Interviewer: A loop tyrosine, contacted by two binder helices, stands out on our target, a putative 3-methyladenine DNA glycosylase from Veillonellaceae.

The target sequence is: MKWSREDYTGSAVETAKHLIGAVLVHETKEGITAGRITECEAYGGFYRGKPDDGAHSYKGLTPRTQAIFGEGGHIYVYMIYGMYWCMNVVCGHEGDGYAVLLRALEPLEGKELMEKRRGKARGRLLTAGPGRLTMAMGIDKSFYGADLVHGSVYIEDGKEKVRVERSKRINIDYARYGKNFPWRFMMKGSLWISK

The starting 92-residue minibinder is: MTEEEILEALKEVFDVHEDKGIQVQYQLEYEGFSEELTYVATLAFLGLLVGNGDLYEFYKKELEKIAPEEEVSKALEKIIEMAEKYLAEEKQ

Predicted structure:
Amino acid sequence: MKWSREDYTGSAVETAKHLIGAVLVHETKEGITAGRITECEAYGGFYRGKPDDGAHSYKGLTPRTQAIFGEGGHIYVYMIYGMYWCMNVVCGHEGDGYAVLLRALEPLEGKELMEKRRGKARGRLLTAGPGRLTMAMGIDKSFYGADLVHGSVYIEDGKEKVRVERSKRINIDYARYGKNFPWRFMMKGSLWISK
Amino acid sequence: MTEEEILEALKEVFDVHEDKGIQVQYQLEYEGFSEELTYVATLAFLGLLVGNGDLYEFYKKELEKIAPEEEVSKALEKIIEMAEKYLAEEKQ
Repeated sequence: MKWSREDYTGSAVETAKHLIGAVLVHETKEGITAGRITECEAYGGFYRGKPDDGAHSYKGLTPRTQAIFGEGGHIYVYMIYGMYWCMNVVCGHEGDGYAVLLRALEPLEGKELMEKRRGKARGRLLTAGPGRLTMAMGIDKSFYGADLVHGSVYIEDGKEKVRVERSKRINIDYARYGKNFPWRFMMKGSLWISK
Repeated sequence: MTEEEILEALKEVFDVHEDKGIQVQYQLEYEGFSEELTYVATLAFLGLLVGNGDLYEFYKKELEKIAPEEEVSKALEKIIEMAEKYLAEEKQ
């Protein structure tokens, strides 16, 4: 079942939990690539009364963060060290500043196309990492602000029941409060985890 | 370093140290460094992390072309600190 607008209206934490086991799909003329979401991280909002100072939205509205403050069900991408892209699913309502960073996928469809895009990377290195998965899926800056409900990139329900594990988020040790939030979510038992 | 050598080194670093590069980029952004300086400093950091002195020196020189000496020094101090932290953690 393809996700509708209503599936994106919850908090970052609620959306992140529901994304585990869901399927990211990208339809292109080269073919379809699809992967099961095995790892993601919630950003934005509050945990036990403390603001998420690890979120890009924490410092407010900027040209870069504009999409995060928009309607849920849209893509926020940003560049990492001048070369690669991280994909976030914007959630909540306009003004909320909630997003979920996708960190890993398990390939389900279009593995040959993913391999073509990833060069020599195989196995877990194909899609288990935030920049790895976007490259495999063909997602770049042209998808900034793209609509997940009405676009060529979208999310579907998974067919399998999954168990979700959680931990602290990765790479935000600089954040005073947010470094300790248990807002990293993983599919229990999956080998397709970035770390 | 040749352009080809640089690209090959970066590919290897990306495939192994994606998250550490992302963490340094986030740290520099959090401290208010410009986007261009942040990207170049992160690439210099990755050279430090993998022990590739030529890669580090290449991107250090690129930093010196795009920012004042004081800002470059602050960025270099931060990336050296973080590289030393990560290398110490790997020995455990």

Designer: That is the target's Tyr81. Every structure here is predicted, and every verdict on binding is computed from those structures, not measured.

Interviewer: Could Ile22→Lys with Tyr30→Leu, both in the binder's first helix, cost it some grip?

Designer: Ile22 rests against the target's Ile80 and Asn171, while Tyr30 touches Tyr174 and makes a backbone hydrogen bond to Lys59. Yes, the predicted grip loosens. No reliable pose emerges, so contacts cannot explain why.

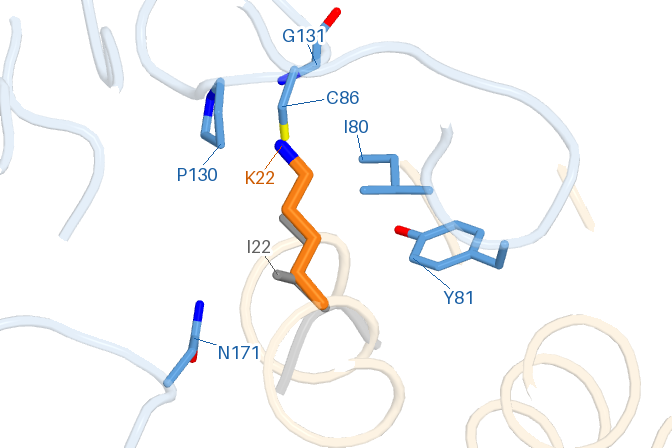
Ile22→Lys is overlaid on the earlier pose near target Ile80 and Asn171, with the old side chain gray, the new orange and target residues blue. These views use one predicted model apiece and draw its polar contacts as dashes; only those that persist from model to model count as bonds in the text.

Interviewer: Is Phe14→Leu likely to reinforce the interaction?

Designer: Phe14 nestles among the target's Tyr81, Tyr84, Gly131 and Arg132. No, the interaction is predicted to weaken. The pose is uncertain, but leucine may be too small to replace the ring.

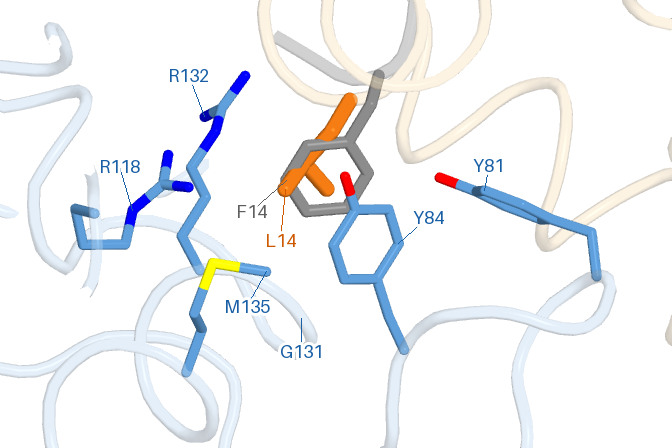
Phe14→Leu is shown among target Tyr81, Tyr84, Gly131 and Arg132.

Interviewer: Help me understand how Val16→Glu with Gln23→Arg affects recognition.

Designer: Val16 grazes the target's Arg132; Gln23 touches Asn171 and hydrogen-bonds to Asp173. Predicted recognition improves, making this the running best. Glu16 finds no lasting partner, whereas Arg23 lies against the target's Asn171 and Tyr174 and forms a salt bridge with Asp173. That charge pairing plausibly helps, though neither mutation is tested alone.

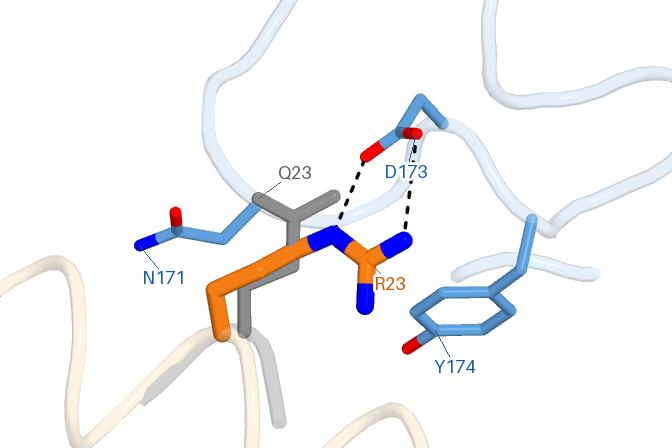
Gln23→Arg is shown beside target Asn171, Asp173 and Tyr174.

Interviewer: Is Arg23→Tyr with Gln25→Asp a gain or a loss?

Designer: Arg23 holds that salt bridge, and Gln25 touches the target's Ile80 while hydrogen-bonding to the backbone of Met79 and Tyr81. Seemingly a large loss in predicted binding. There is no dependable pose, but tyrosine lacks the positive charge, and aspartate may be too short to reach that backbone.

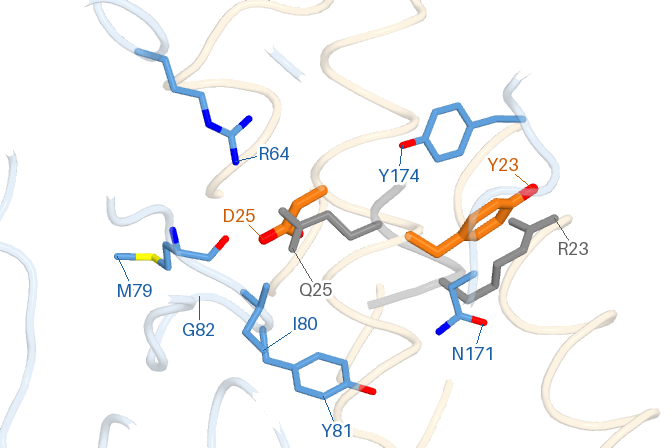
Arg23→Tyr and Gln25→Asp are shown with target Met79, Ile80, Tyr81 and Asn171.

Interviewer: Is the Tyr26→Phe variant a poorer binder than the running best?

Designer: Tyr26 hydrogen-bonds to the target's Tyr78 and also contacts Asn171, Ile172 and Tyr174. Yes, it is predicted to be poorer. Phenylalanine retains most of the packing but loses the hydrogen bond, suggesting that a polar tip matters here.

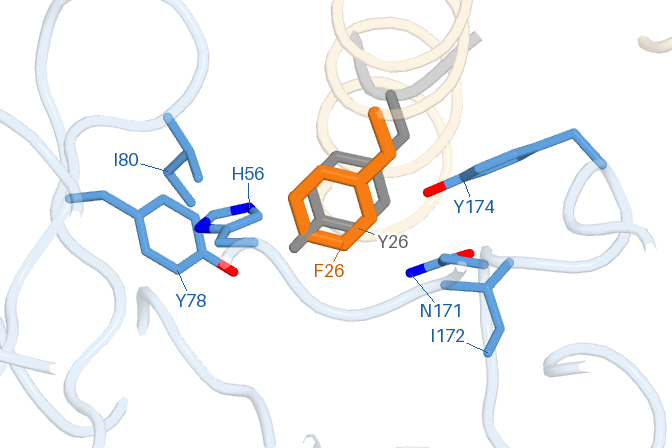
Tyr26→Phe is shown near target Tyr78, Asn171 and Tyr174.

Interviewer: How does Asp15→Glu with Tyr26→Arg alter recognition?

Designer: Asp15 pairs with the target's Arg118 and makes a backbone hydrogen bond to Arg132; Tyr26 sits as just described. Modelled recognition improves, and both mutations join the running best. Glu15 keeps the same partners. Arg26 hydrogen-bonds to the target's Tyr43, Tyr78 and Ile170 backbone, and leans on Tyr174. That fits the polar-tip idea, although either mutation could be responsible.

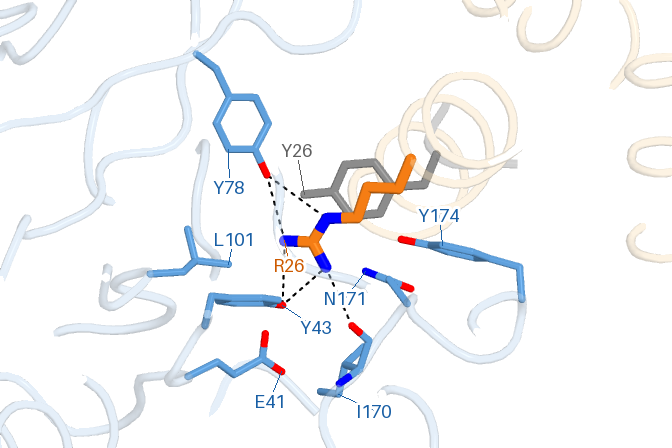
Tyr26→Arg is shown with target Tyr43, Tyr78, Ile170 and Tyr174.

Interviewer: Could His17→Ile with Tyr30→Asn loosen the grip?

Designer: His17 makes a backbone hydrogen bond to the target's Tyr81. The binder's Tyr30 now lies against Tyr174 and Ala175, with hydrogen bonds to Asp53, Lys59 and Arg176. Yes, the computed grip loosens greatly. No trustworthy pose results, though asparagine may be unable to span the tyrosine's site.

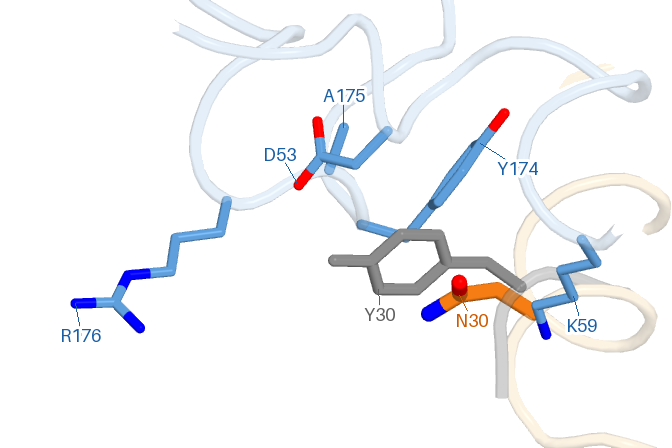
Tyr30→Asn is shown near target Asp53, Lys59 and Tyr174.

Interviewer: Is Glu15→Ile with Gly21→Ile likely to strengthen the interaction?

Designer: Glu15 pairs with the target's Arg118, and Gly21 just brushes Tyr81. No, it is predicted to be badly undermined. Ile15 meets the target's Tyr84, Gly131 and Arg132, and Ile21 meets Ile80 and Tyr81. However, the salt bridge disappears and the binder's Phe14 loses some packing. Lost charge, crowding or both may outweigh the added hydrophobic contact.

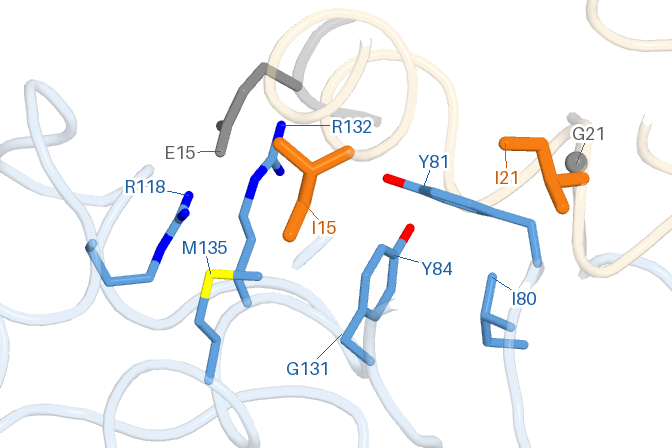
Glu15→Ile and Gly21→Ile are shown with target Ile80, Tyr81, Tyr84 and Arg118.

Interviewer: I wonder what Gln25→Trp does to recognition.

Designer: Gln25 hydrogen-bonds to the target's backbone at Met79 and Tyr81. Predicted recognition suffers severely. Tryptophan merely rests against Met79, so this spot probably needs a slim side chain that can reach those backbone groups.

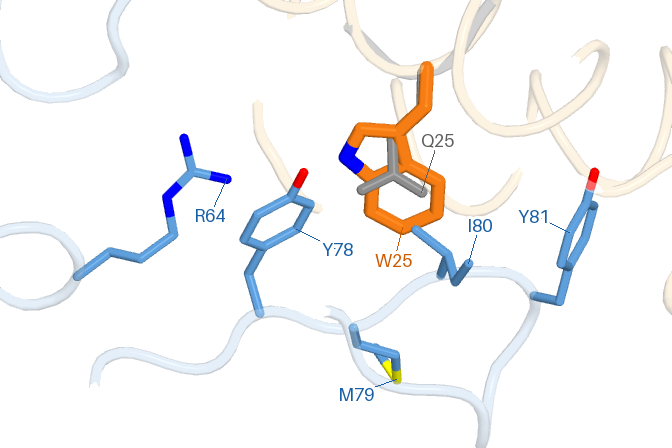
Gln25→Trp is shown beside target Met79, Ile80 and Tyr81.

Interviewer: In your view, is Phe14→Tyr with Tyr30→Leu a gain or a loss?

Designer: Phe14 sits by the target's Tyr81 and Tyr84, and Tyr30 by its Asp53 and Tyr174. The prediction points to a heavy loss, with no convincing pose. Leucine cannot make tyrosine's side-chain hydrogen bonds, but both mutations may contribute.

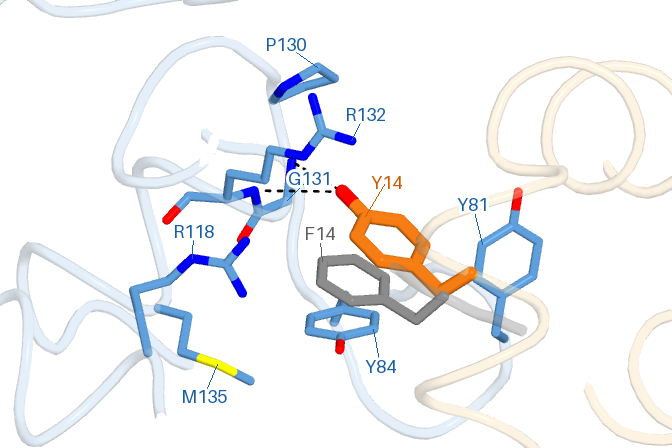
Phe14→Tyr is shown among target Tyr81, Tyr84 and Arg132.

Interviewer: Does Lys11→Phe make a poorer binder than the running best?

Designer: Lys11 only skims the target's Met83 and Tyr84. No, predicted binding is about equivalent, so lysine stays. The ring reaches the target's Met135, an apparently peripheral contact that adds little.

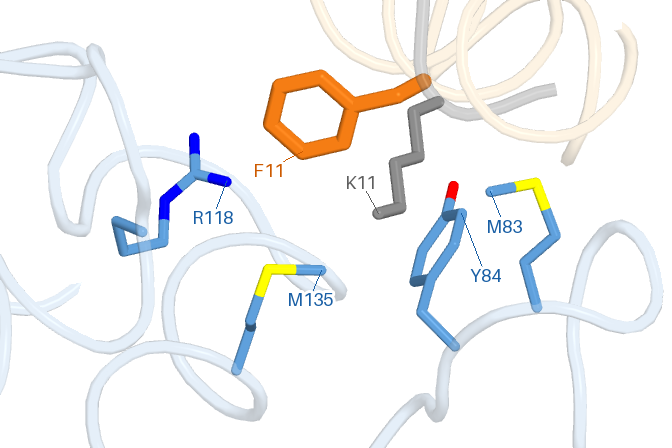
Lys11→Phe is shown near target Met83, Tyr84 and Met135.

Interviewer: How does Phe14→Tyr with Gly32→Asp change recognition?

Designer: Phe14 occupies the same niche, while Gly32, in a binder loop, hardly reaches the target's Lys59. Computed recognition worsens. Yet Tyr14 gains hydrogen bonds to the target's backbone at Gly131 and Arg132, and Asp32 forms a salt bridge with Lys59. These contacts don't explain the decline; perhaps stripping water from the new polar groups costs too much.

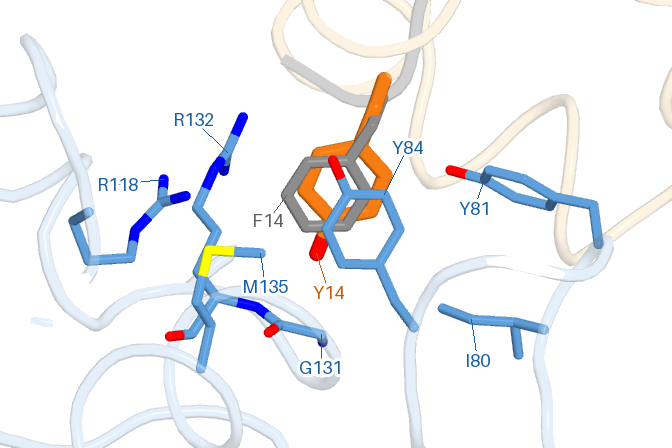
Phe14→Tyr is shown with target Tyr84, Gly131 and Arg132.

Interviewer: Could Tyr30→Met cost the binder some grip?

Designer: Tyr30 hydrogen-bonds to the target's Asp53 and Arg176 backbone, besides contacting Lys59, Tyr174 and Ala175. Yes, the modelled grip loosens. Methionine keeps only the Lys59 and Tyr174 contacts, suggesting that a hydrophobic chain cannot substitute for the ring and its hydroxyl.

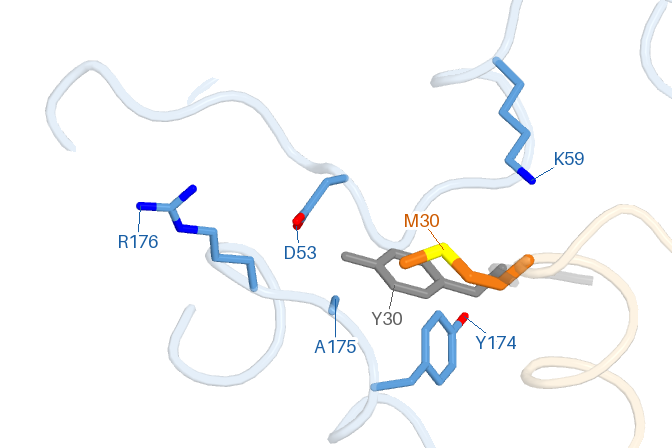
Tyr30→Met is shown beside target Asp53, Tyr174 and Arg176.

Interviewer: Is Leu43→Met, in the binder's second helix, likely to reinforce the interaction?

Designer: Leu43 leans on the target's Tyr81. Yes, reinforcement is predicted, and this becomes the running best. Met43 settles against the target's Gly82, while the binder's Val13 gains contact with Tyr81. An unbranched, flexible chain may fit this loop better.

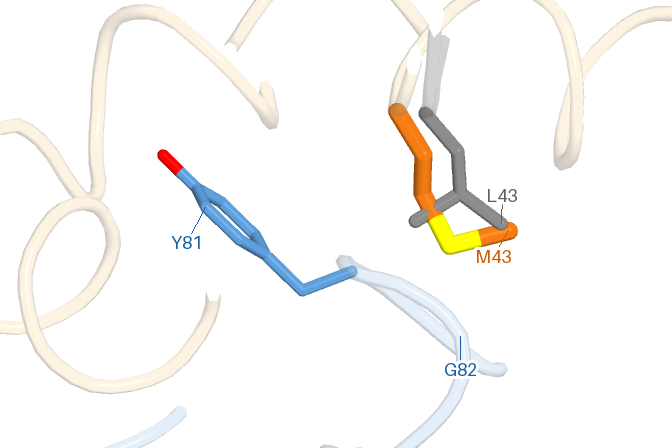
Leu43→Met is shown with target Tyr81 and Gly82.

Interviewer: Can you explain the effect of Phe14→Ile with Glu29→Asp on recognition?

Designer: Phe14 still contacts the target's Tyr81, Tyr84, Gly131 and Arg132; Glu29 pairs with Arg64 and hydrogen-bonds to His56 and Lys59. Predicted recognition suffers greatly. Ile14 picks up the target's Met83 but loses Gly131 and Arg132, and Asp29 loses His56. Shorter reach at either position could be the cause.

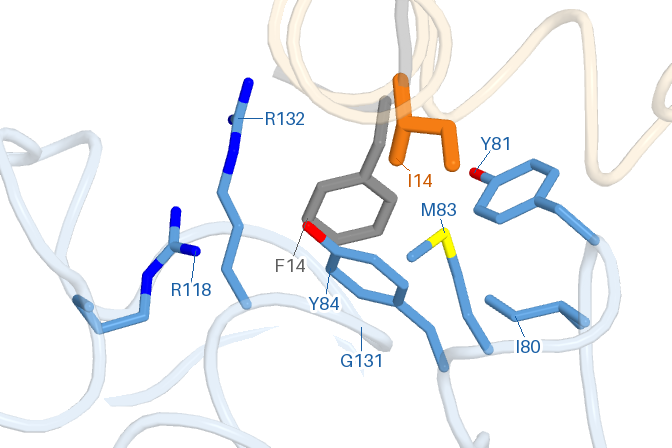
Phe14→Ile is shown among target Tyr81, Met83, Tyr84 and Gly131.

Interviewer: Which design is best overall?

Designer: The one carrying Asp15→Glu, Val16→Glu, Gln23→Arg, Tyr26→Arg and Leu43→Met. It is predicted to bind far better than the start, with a confidently modelled interface.

Its sequence is: MTEEEILEALKEVFEEHEDKGIRVQRQLEYEGFSEELTYVATMAFLGLLVGNGDLYEFYKKELEKIAPEEEVSKALEKIIEMAEKYLAEEKQ

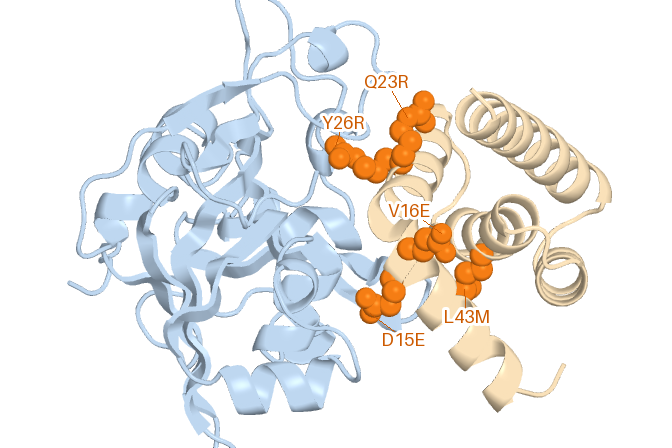
The final complex shows the target in pale blue and the binder in pale orange, with side chains that differ from the start as orange spheres.

Interviewer: So what does this target want from a binder?

Designer: The predictions favor close packing around the target's Tyr81 loop, with phenylalanine at binder position 14, methionine at 43, and glutamine at 25 to bond to the backbone. They favor complementary charges along the first helix: the binder's Glu15, Glu18, Asp19 and Glu29 face target arginines, and its Arg23 faces Asp173. Binder positions 26 and 30 fare best with long, hydrogen-bonding side chains, arginine and tyrosine respectively.

They discourage removing those polar tips, putting leucine at 14 or putting tryptophan at 25. Tyrosine or isoleucine at 14, lost charge at 15 or 23, bulk at 21, lysine at 22 and a shorter acid at 29 also look unfavorable, though that evidence comes only from paired mutations.